Designing a minibinder against a bacterial ferrochelatase

The target, a bacterial ferrochelatase: MLSTSNKIFMPHQKTAVILFQLGGPDSLEAVEPFLYNLFMDPDIINFPFAFLFRRPLAKLISNRRAKKVRNNYTLIGGKSPLLDLTRQQARALGERLHHKGIQARVFIAMRYWHPMTNEVVKELQSDGFQQVILLPLYPQFSQATTGSSINEWNRQAKKQGLDIPTRTVCCYPNHPAFLDALVENINKSLEKFSGVSPESLDLVFSAHGVPVNYIQQGDPYQLQMEETVRRVLERGQWQSPHILCYQSKVGPMQWLKPSLLETVERLARNGRKHLLVIPIAFVTDHIETLHEINIEVRHQAMTHGVQQFELMPALNDHPKYIECLADLVSRQFTREEECKTCEQLWRQDRERIKPKKCPHGLSKEL

The starting binder, a three-helix design of 74 residues: SDDDESREELKEFFKEMLSEVRKYLEDSDSGDEEERKIAEAIAEILAKIIEAIENGEDDEVIYEYLEELIDIFI

Folding the sequences together gives this model.
Amino acid sequence: MLSTSNKIFMPHQKTAVILFQLGGPDSLEAVEPFLYNLFMDPDIINFPFAFLFRRPLAKLISNRRAKKVRNNYTLIGGKSPLLDLTRQQARALGERLHHKGIQARVFIAMRYWHPMTNEVVKELQSDGFQQVILLPLYPQFSQATTGSSINEWNRQAKKQGLDIPTRTVCCYPNHPAFLDALVENINKSLEKFSGVSPESLDLVFSAHGVPVNYIQQGDPYQLQMEETVRRVLERGQWQSPHILCYQSKVGPMQWLKPSLLETVERLARNGRKHLLVIPIAFVTDHIETLHEINIEVRHQAMTHGVQQFELMPALNDHPKYIECLADLVSRQFTREEECKTCEQLWRQDRERIKPKKCPHGLSKEL
Amino acid sequence: SDDDESREELKEFFKEMLSEVRKYLEDSDSGDEEERKIAEAIAEILAKIIEAIENGEDDEVIYEYLEELIDIFI
Repeated sequence: MLSTSNKIFMPHQKTAVILFQLGGPDSLEAVEPFLYNLFMDPDIINFPFAFLFRRPLAKLISNRRAKKVRNNYTLIGGKSPLLDLTRQQARALGERLHHKGIQARVFIAMRYWHPMTNEVVKELQSDGFQQVILLPLYPQFSQATTGSSINEWNRQAKKQGLDIPTRTVCCYPNHPAFLDALVENINKSLEKFSGVSPESLDLVFSAHGVPVNYIQQGDPYQLQMEETVRRVLERGQWQSPHILCYQSKVGPMQWLKPSLLETVERLARNGRKHLLVIPIAFVTDHIETLHEINIEVRHQAMTHGVQQFELMPALNDHPKYIECLADLVSRQFTREEECKTCEQLWRQDRERIKPKKCPHGLSKEL
Repeated sequence: SDDDESREELKEFFKEMLSEVRKYLEDSDSGDEEERKIAEAIAEILAKIIEAIENGEDDEVIYEYLEELIDIFI
């Protein structure tokens, strides 16, 4: 049974900080089982009848797609860099927490490859941890990311009888240090455009897409993504035009528009020659930045006449992003306050569907 | 043979799946319009796979329909 959020967390008590990430294959041989785990996730594939055939369907899909996906990973070095980069984030966070006087050890729980959530839950039970803080490496909440990781944590904690007081960070779309890290990376990337006027350069913000029906069911992802972009633009004060678009469409459902590929093709057809693509949902480099954007989308842009295509690197262990994570952990050692992030964003645009999928909001109504 | 046995097992799996998809479609209150369009596309492809197996089509033809089915799910 998970302890309630009403318990006071103390910095001197032994704390486990769990970084949530989706994971990626750490070898070409890992690609097929990684894909199987992905398609076994009911938060990713959930058609009305899919639960009846999930295992054989996941096995079929992973088998039939493994070769293509392995080829993509070969083009970026033969494996996902995600685990190594996430370990760098975990190490930097652990050191920062130590300097803040917090007795914490940072763990990585990957959703679809090692270290798996069940492995982390098992490890916690032997080391005398008194407090757990769940910290997603997804700044914006979605059912497909934060929701999936929390659901898997809860399943494994229940299955293994983990009974440690637990607090959850659900999102941080407008945290000042996160925004500052993005602005610094954008400014550094802009230095690559020598002699290009701001009016001739496009800032192309890109985020992982989600199905429109998630938004219709109250998933706050789109509102939070728009908030991140708005606050980054306020801080950066760039004169260049900008657009927010969505990448990585999977499946037959209608997805958030505009798509990244269609946007880049349209900009190229309209004579735009200089594009900076800014991934704002991905805090760690992986296949969707290094291959989808930097190889596939770049190729389409250059083929259609773009003269310079630059990709902003993900934040990875950027010091201000690590400070954001450390601040989020530090906040758990005060009395828990009601999160109003999604409600406040919704009030700014009342034509939007009121969000229901934030863990703090779901917890309040449950 | 093992190949014939595998095709028969695959056919029976898809027949079961098609049956469930058709039950879903026969329920006039099931799903919204988008979900029902997806279910109709799945049923059509499943029927083609089953027919291709029953007609003794080459593996390449069956794999083409399998790719169409997979593309719907991912």

The target's site includes a greasy loop from Ile45 to Phe49, a helical stretch running from Leu52 to the positively charged Arg64 and Arg65, and another loop around Pro252 and Met253. The binder's first helix lies mainly against Phe53 and its neighbors, its second reaches the loops, and its third meets the arginines. All structures and binding effects described here come from computation, not experiment. Each variant is compared with its parent, the best design so far, and substitutions always refer to the binder.

1. What happens with E35W and Y63F, when Glu35 has no steady partner and Tyr63 rests on the target's Arg64? The pair is predicted to stabilize the complex and is carried forward. Trp35 spreads across the target's Asn46, Phe47, Pro48, Phe49 and Met253, while Phe63 lets go of Arg64. Covering greasy surface with a large ring is a plausible reason, though the substitutions are not tested separately.

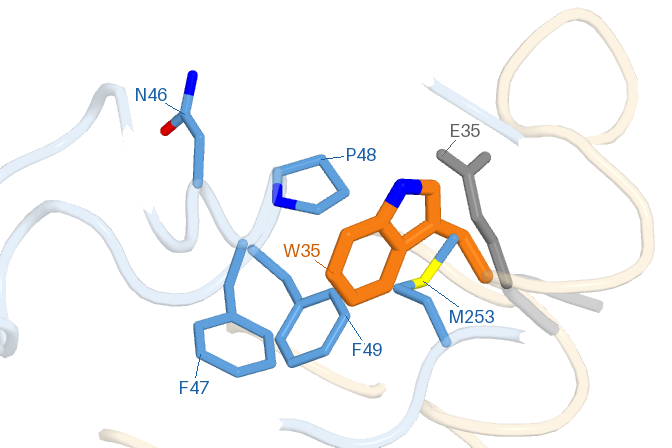
E35W beside the target's Asn46 to Phe49 and Met253, with the old side chain gray, the new one orange and target residues blue. Only one of the repeated predictions is pictured each time, with dashes for its possible hydrogen bonds; the description keeps to bonds found in a majority of the models.

2. Asp and Ile are smaller than Glu and Phe, so how do E67D and F73I fare? Glu67 forms salt bridges with the target's Arg64 and Arg65, and Phe73 touches its Phe47, Leu57 and Ile61. Predicted affinity increases, and this variant becomes the parent. Asp67 keeps only Arg64 and Ile73 only Phe47, so the contacts do not explain the gain.

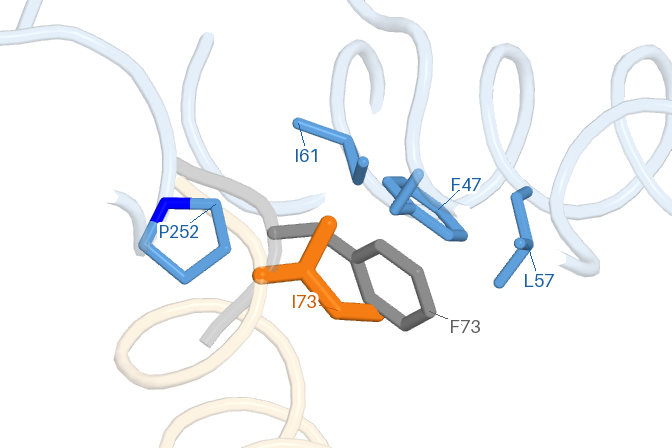
F73I with the target's Phe47, Leu57, Ile61 and Pro252.

3. Does D32N matter, given that Asp32 sits in a binder loop and only grazes the target's Met253? Predicted affinity is essentially unchanged, and the parent stays. Asn32 brushes the target's Asn213 instead, and its position seems too peripheral for the lost charge to count.

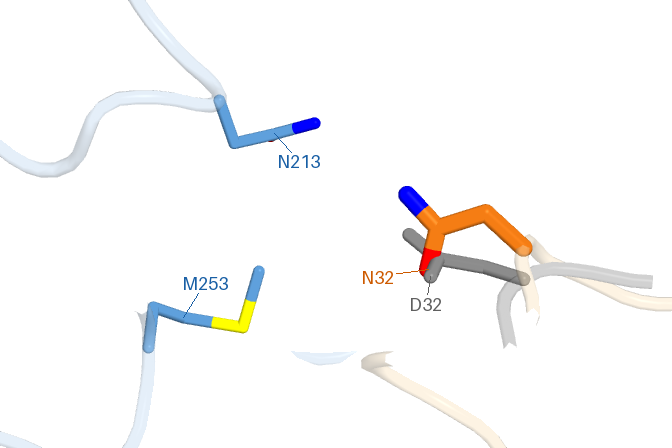
D32N near the target's Asn213 and Met253.

4. What about F13Y with E34L? Phe13, in the first helix, lies on the target's Phe53 and Pro56; Glu34, in the second, touches its Met253 and Gln254 and hydrogen-bonds to the Gln254 backbone. The pair is predicted to destabilize the complex severely and is dropped. No reliable binding arrangement emerges. Tyrosine may push a hydroxyl into a nonpolar contact, and leucine's side chain cannot hydrogen-bond, so either could contribute.

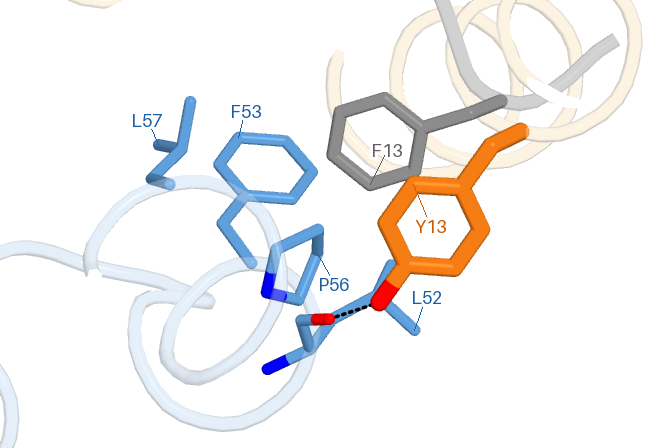
F13Y with the target's Leu52, Phe53, Pro56 and Leu57.

5. In the parent, Phe63 is back against the target's Arg64; what does F63L do there? Predicted affinity holds about level, so Phe63 remains. Leucine leans on the same arginine, suggesting that this contact needs no aromatic ring.

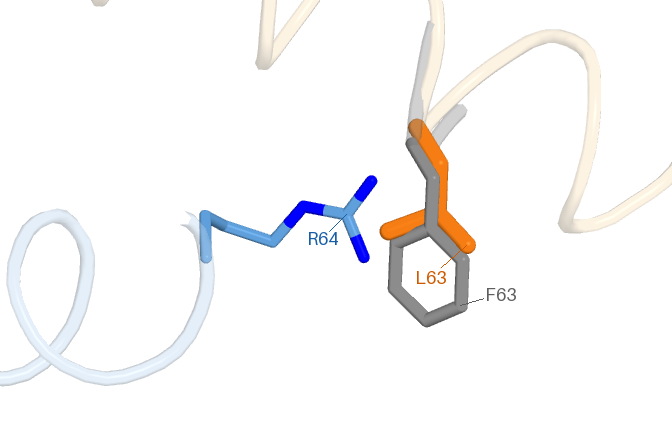
F63L beside the target's Arg64.

6. How does the interface respond to Y24F and I73T, where Tyr24 covers the target's Pro48 and Phe49 and Ile73 meets its Phe47? Predicted affinity decreases sharply, and neither is kept. Both new residues retain those partners, although the binder's Met17 loses the target's Leu57. Polar threonine may suit its oily surroundings poorly, but the missing tyrosine hydroxyl could also matter.

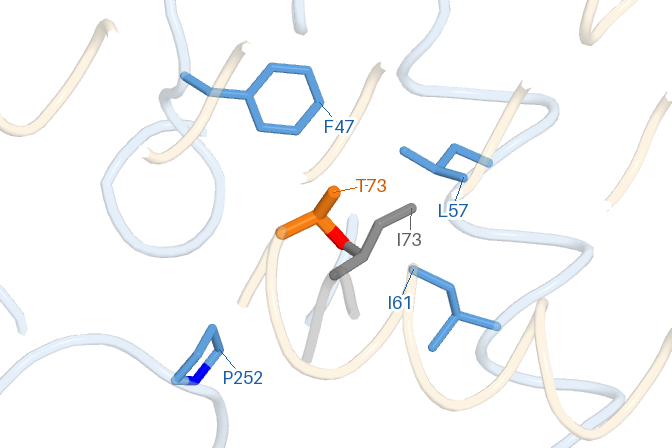
I73T with the target's Phe47, Leu57, Ile61 and Pro252.

7. What if I73T, again at the Phe47 contact, comes with E20D, which shortens a glutamate lying along the target's Leu52 and Phe53? The complex is predicted to be much less stable, and the parent stands. The binder's placement becomes uncertain. Thr73 is the shared suspect, though Asp20 also brings a charge closer to the helix and offers less carbon for packing.

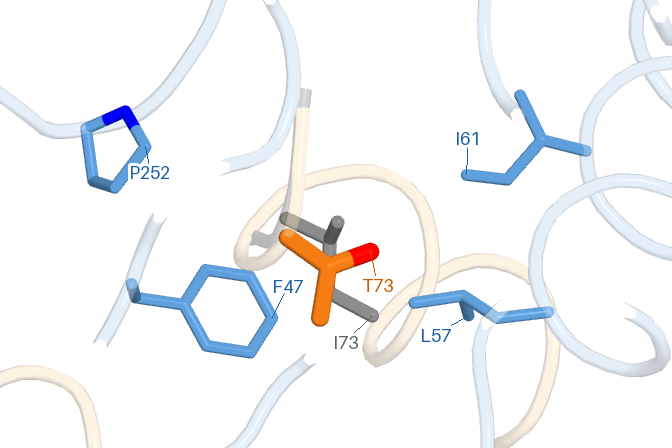
I73T among the target's Phe47, Leu57, Ile61 and Pro252.

8. What follows from L66N and I74L? Leu66 touches the target's Leu60, while the terminal Ile74 nestles against its Phe39 and Ile61 and makes a backbone hydrogen bond with Gly251. A large decrease in predicted affinity rules the pair out. With no trustworthy structure to inspect, one guess is that asparagine spoils a nonpolar contact; leucine's different branching may also fit badly.

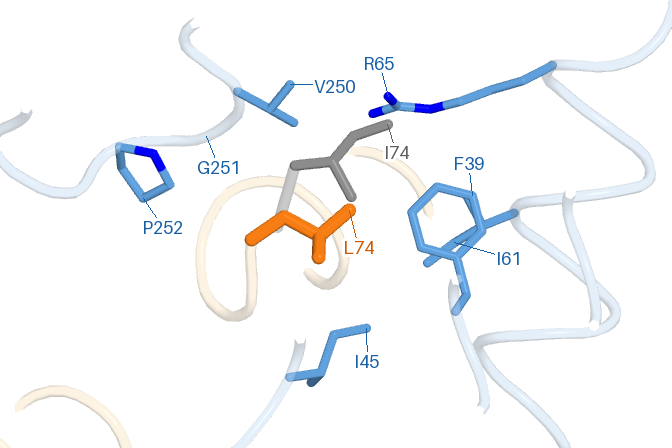
I74L with the target's Phe39, Ile45, Ile61, Arg65 and Val250 to Pro252.

9. Met17 reaches the target's Phe49, Phe53 and Leu57, and Asp32 skims its Met253, so what do M17G and D32W bring? They are predicted to destabilize the complex greatly and are discarded. The model finds no convincing way to dock this variant. Glycine removes a well-placed side chain and tends to weaken helices, making it the likelier cause, though Trp32 is not cleared.

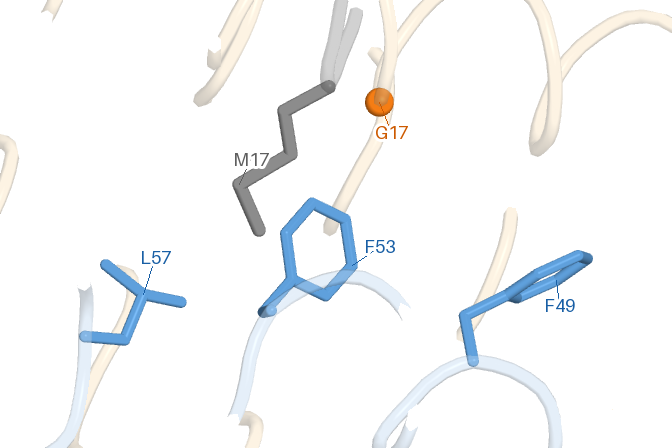
M17G with the target's Phe49, Phe53 and Leu57.

10. How do F13P and E34K affect the contacts of Phe13 with the target's Phe53 and Pro56, and of Glu34 with its Met253 and Gln254? Predicted affinity decreases steeply, leaving the parent in place. The bound arrangement is unresolved. Proline probably disrupts the first helix, and the charge reversal at position 34 may add to the damage.

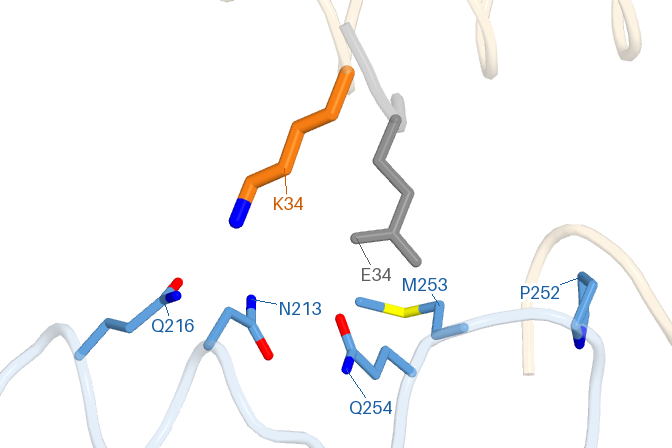
E34K near the target's Asn213, Gln216 and Pro252 to Gln254.

11. In the third helix, Leu66 meets the target's Leu60 and Asp67 pairs with its Arg64; what comes of L66I and D67L? This variant is predicted to destabilize the complex heavily and is set aside. It has no dependable docked structure, but leucine cannot form a salt bridge, which may be the main cost.

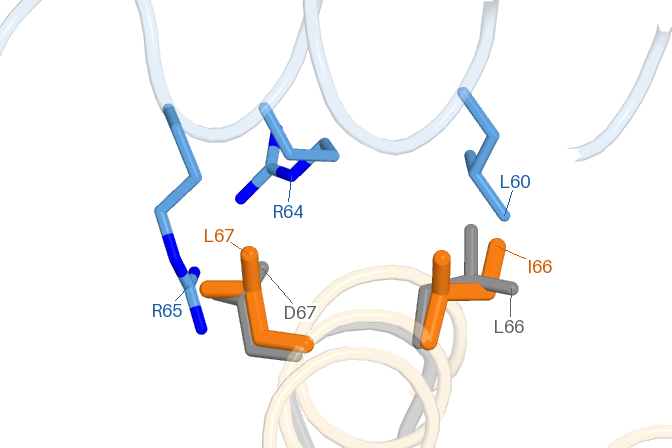
D67L and L66I, overlaid on the parent's pose, with the target's Leu60, Arg64 and Arg65.

12. What does I38F do in the second helix, where Ile38 touches the target's Pro252 and Met253? On its own it is predicted to stabilize the complex, giving a new parent. Phe38 keeps Met253 and reaches the target's Phe47, while the binder's Ala41 picks up Pro252. The larger ring probably fills the space between the two target loops more completely.

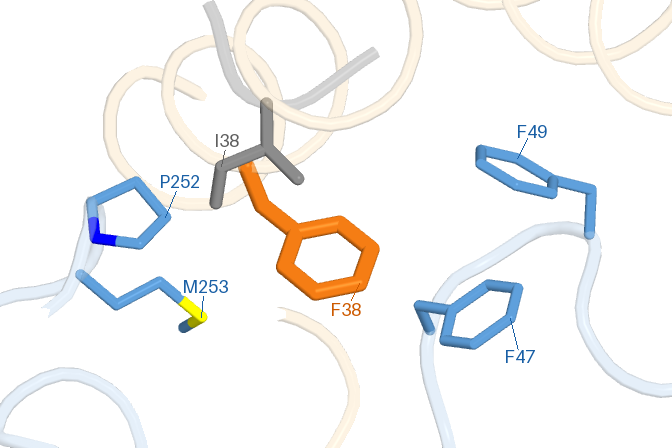
I38F with the target's Phe47, Phe49, Pro252 and Met253.

13. What is the combined effect of E34K, K37R, F63S and I70V? On the target, Glu34 now contacts Asn213 and the Gln254 backbone, Lys37 touches Pro252, Phe63 rests on Arg64, and Ile70 spans Ile61, Arg64 and Arg65. Predicted affinity decreases, and the set is not adopted. Lys34 hydrogen-bonds to Gln254 and Ser63 to Arg64, and Val70 keeps the same partners. However, Arg37 has no lasting contact, and the binder's Asp71 loses its salt bridge to Arg65. The new hydrogen bonds apparently do not repay those losses and the smaller nonpolar side chains.

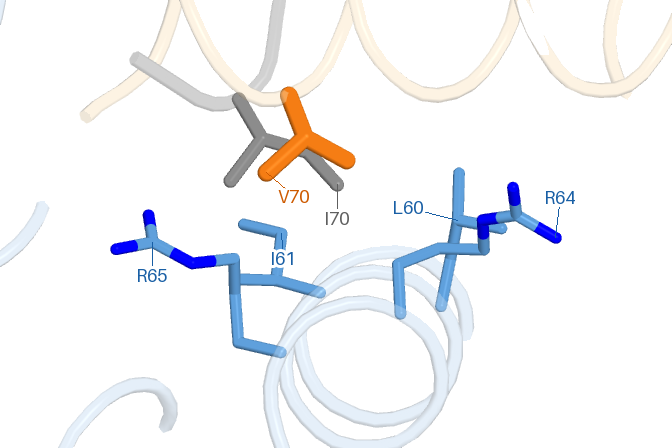
I70V with the target's Leu60, Ile61, Arg64 and Arg65.

14. And F13L, E16N, V21A and L66I together? On the target, Phe13 covers Phe53 and Pro56, Glu16 hardly reaches Phe53, Val21 touches Phe49, and Leu66 meets Leu60. The set is predicted to stabilize the complex and becomes the parent. Leu13, Ala21 and Ile66 keep their partners, Asn16 settles onto Phe53, and the binder's Glu20 gains Phe49. Smaller side chains may let the first helix sit closer, though none can be credited alone. Ile66 is evidently acceptable here, which points toward D67L as the trouble in variant 11.

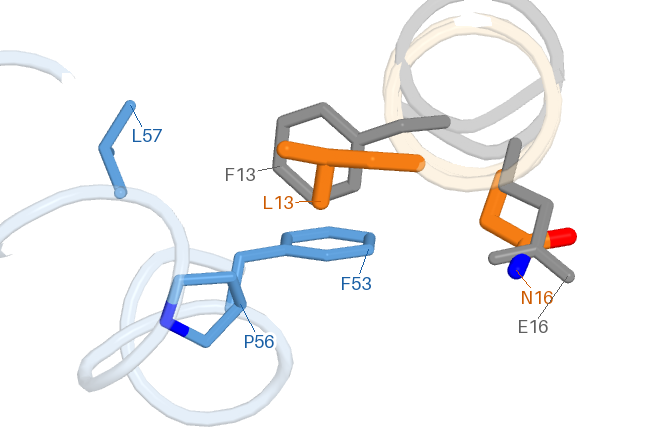
F13L and E16N with the target's Phe53, Pro56 and Leu57.

15. Met17 now touches the target's Phe53 and Leu57, and Ile73 its Ile45 and Leu57; where do M17Y and I73Q lead? Predicted affinity decreases greatly, so both are rejected. Tyr17 adds the target's Phe47 and Phe49, Gln73 shifts to Phe47, and the binder's Ile74 loses Ile61. Extra contacts need not mean a better fit: tyrosine may crowd the site, and glutamine, like threonine, puts a polar group among greasy residues.

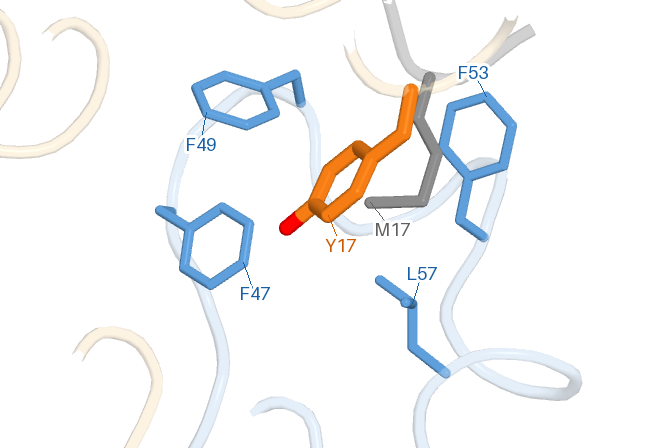
M17Y with the target's Phe47, Phe49, Phe53 and Leu57.

16. How does I74V compare, given that Ile74 touches the target's Phe39 and Ile61 and bonds to the Gly251 backbone? The predicted stability of the complex barely moves, and Ile74 stays. Valine keeps both nonpolar partners and adds the target's Ile45 but lacks the hydrogen bond, perhaps an even trade.

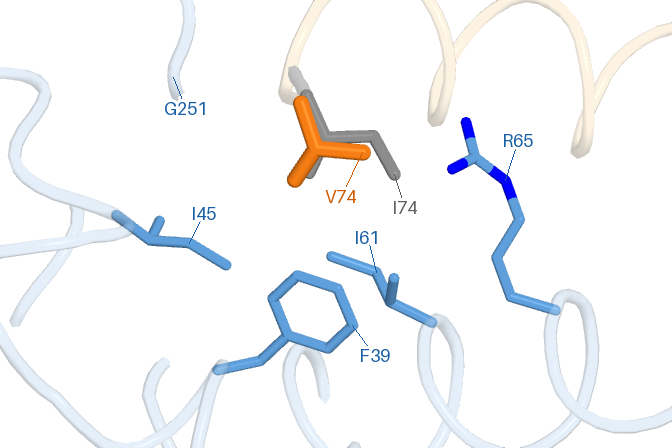
I74V with the target's Phe39, Ile45, Ile61, Arg65 and Gly251.

17. What do D3H and S6Y do near the binder's N-terminus, where neither Asp3 nor Ser6 steadily touches the target? Predicted affinity is much the same, and the parent is retained. His3 makes no stable contact and Tyr6 only grazes the target's Leu60, so both probably lie too far out to matter.

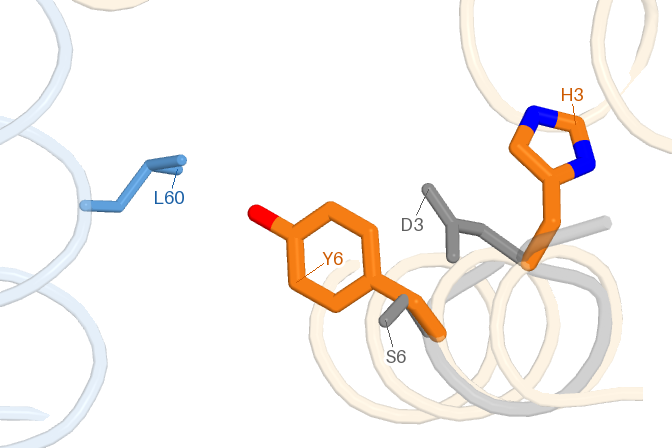
S6Y and D3H, with the target's Leu60.

The best design overall is variant 14: SDDDESREELKELFKNMLSEARKYLEDSDSGDEEWRKFAEAIAEILAKIIEAIENGEDDEVIFEYIDELIDIII

It carries F13L, E16N, V21A, E35W, I38F, Y63F, L66I, E67D and F73I. Its interface is modelled with confidence, and its predicted affinity is far above that of the starting binder.

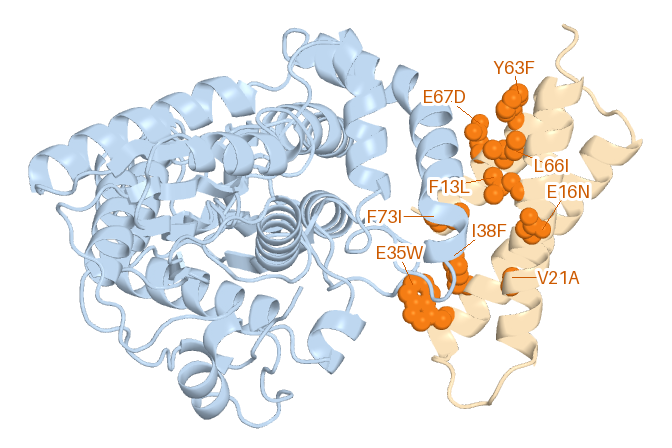
The final complex, with the target pale blue, the binder pale orange and side chains that differ from the start as orange spheres.

The predictions favor broad nonpolar coverage of this target. Binder positions 35 and 38 suit aromatic side chains that reach between the target's Phe47 and Pro252 loops, with Phe38 the only gain traced to a single substitution. Along the first helix, Leu13, Met17, Ala21 and Tyr24 cover the target's Pro48, Phe49, Phe53, Pro56 and Leu57. The third helix is best served by aliphatic residues at 66, 70, 73 and 74, with acids at 67 and 71 facing the target's Arg64 and Arg65. Position 63 accepts Phe or Leu, position 74 Ile or Val, and positions 3, 6 and 32 tolerate the few changes seen in neutral variants.

The predictions argue against polar residues at 66 or 73, proline or glycine in the first helix, tyrosine at 13 or 17, and giving up the acid at 34 or 67. These cautions all come from combined substitutions, so each identifies a suspect rather than an established cause.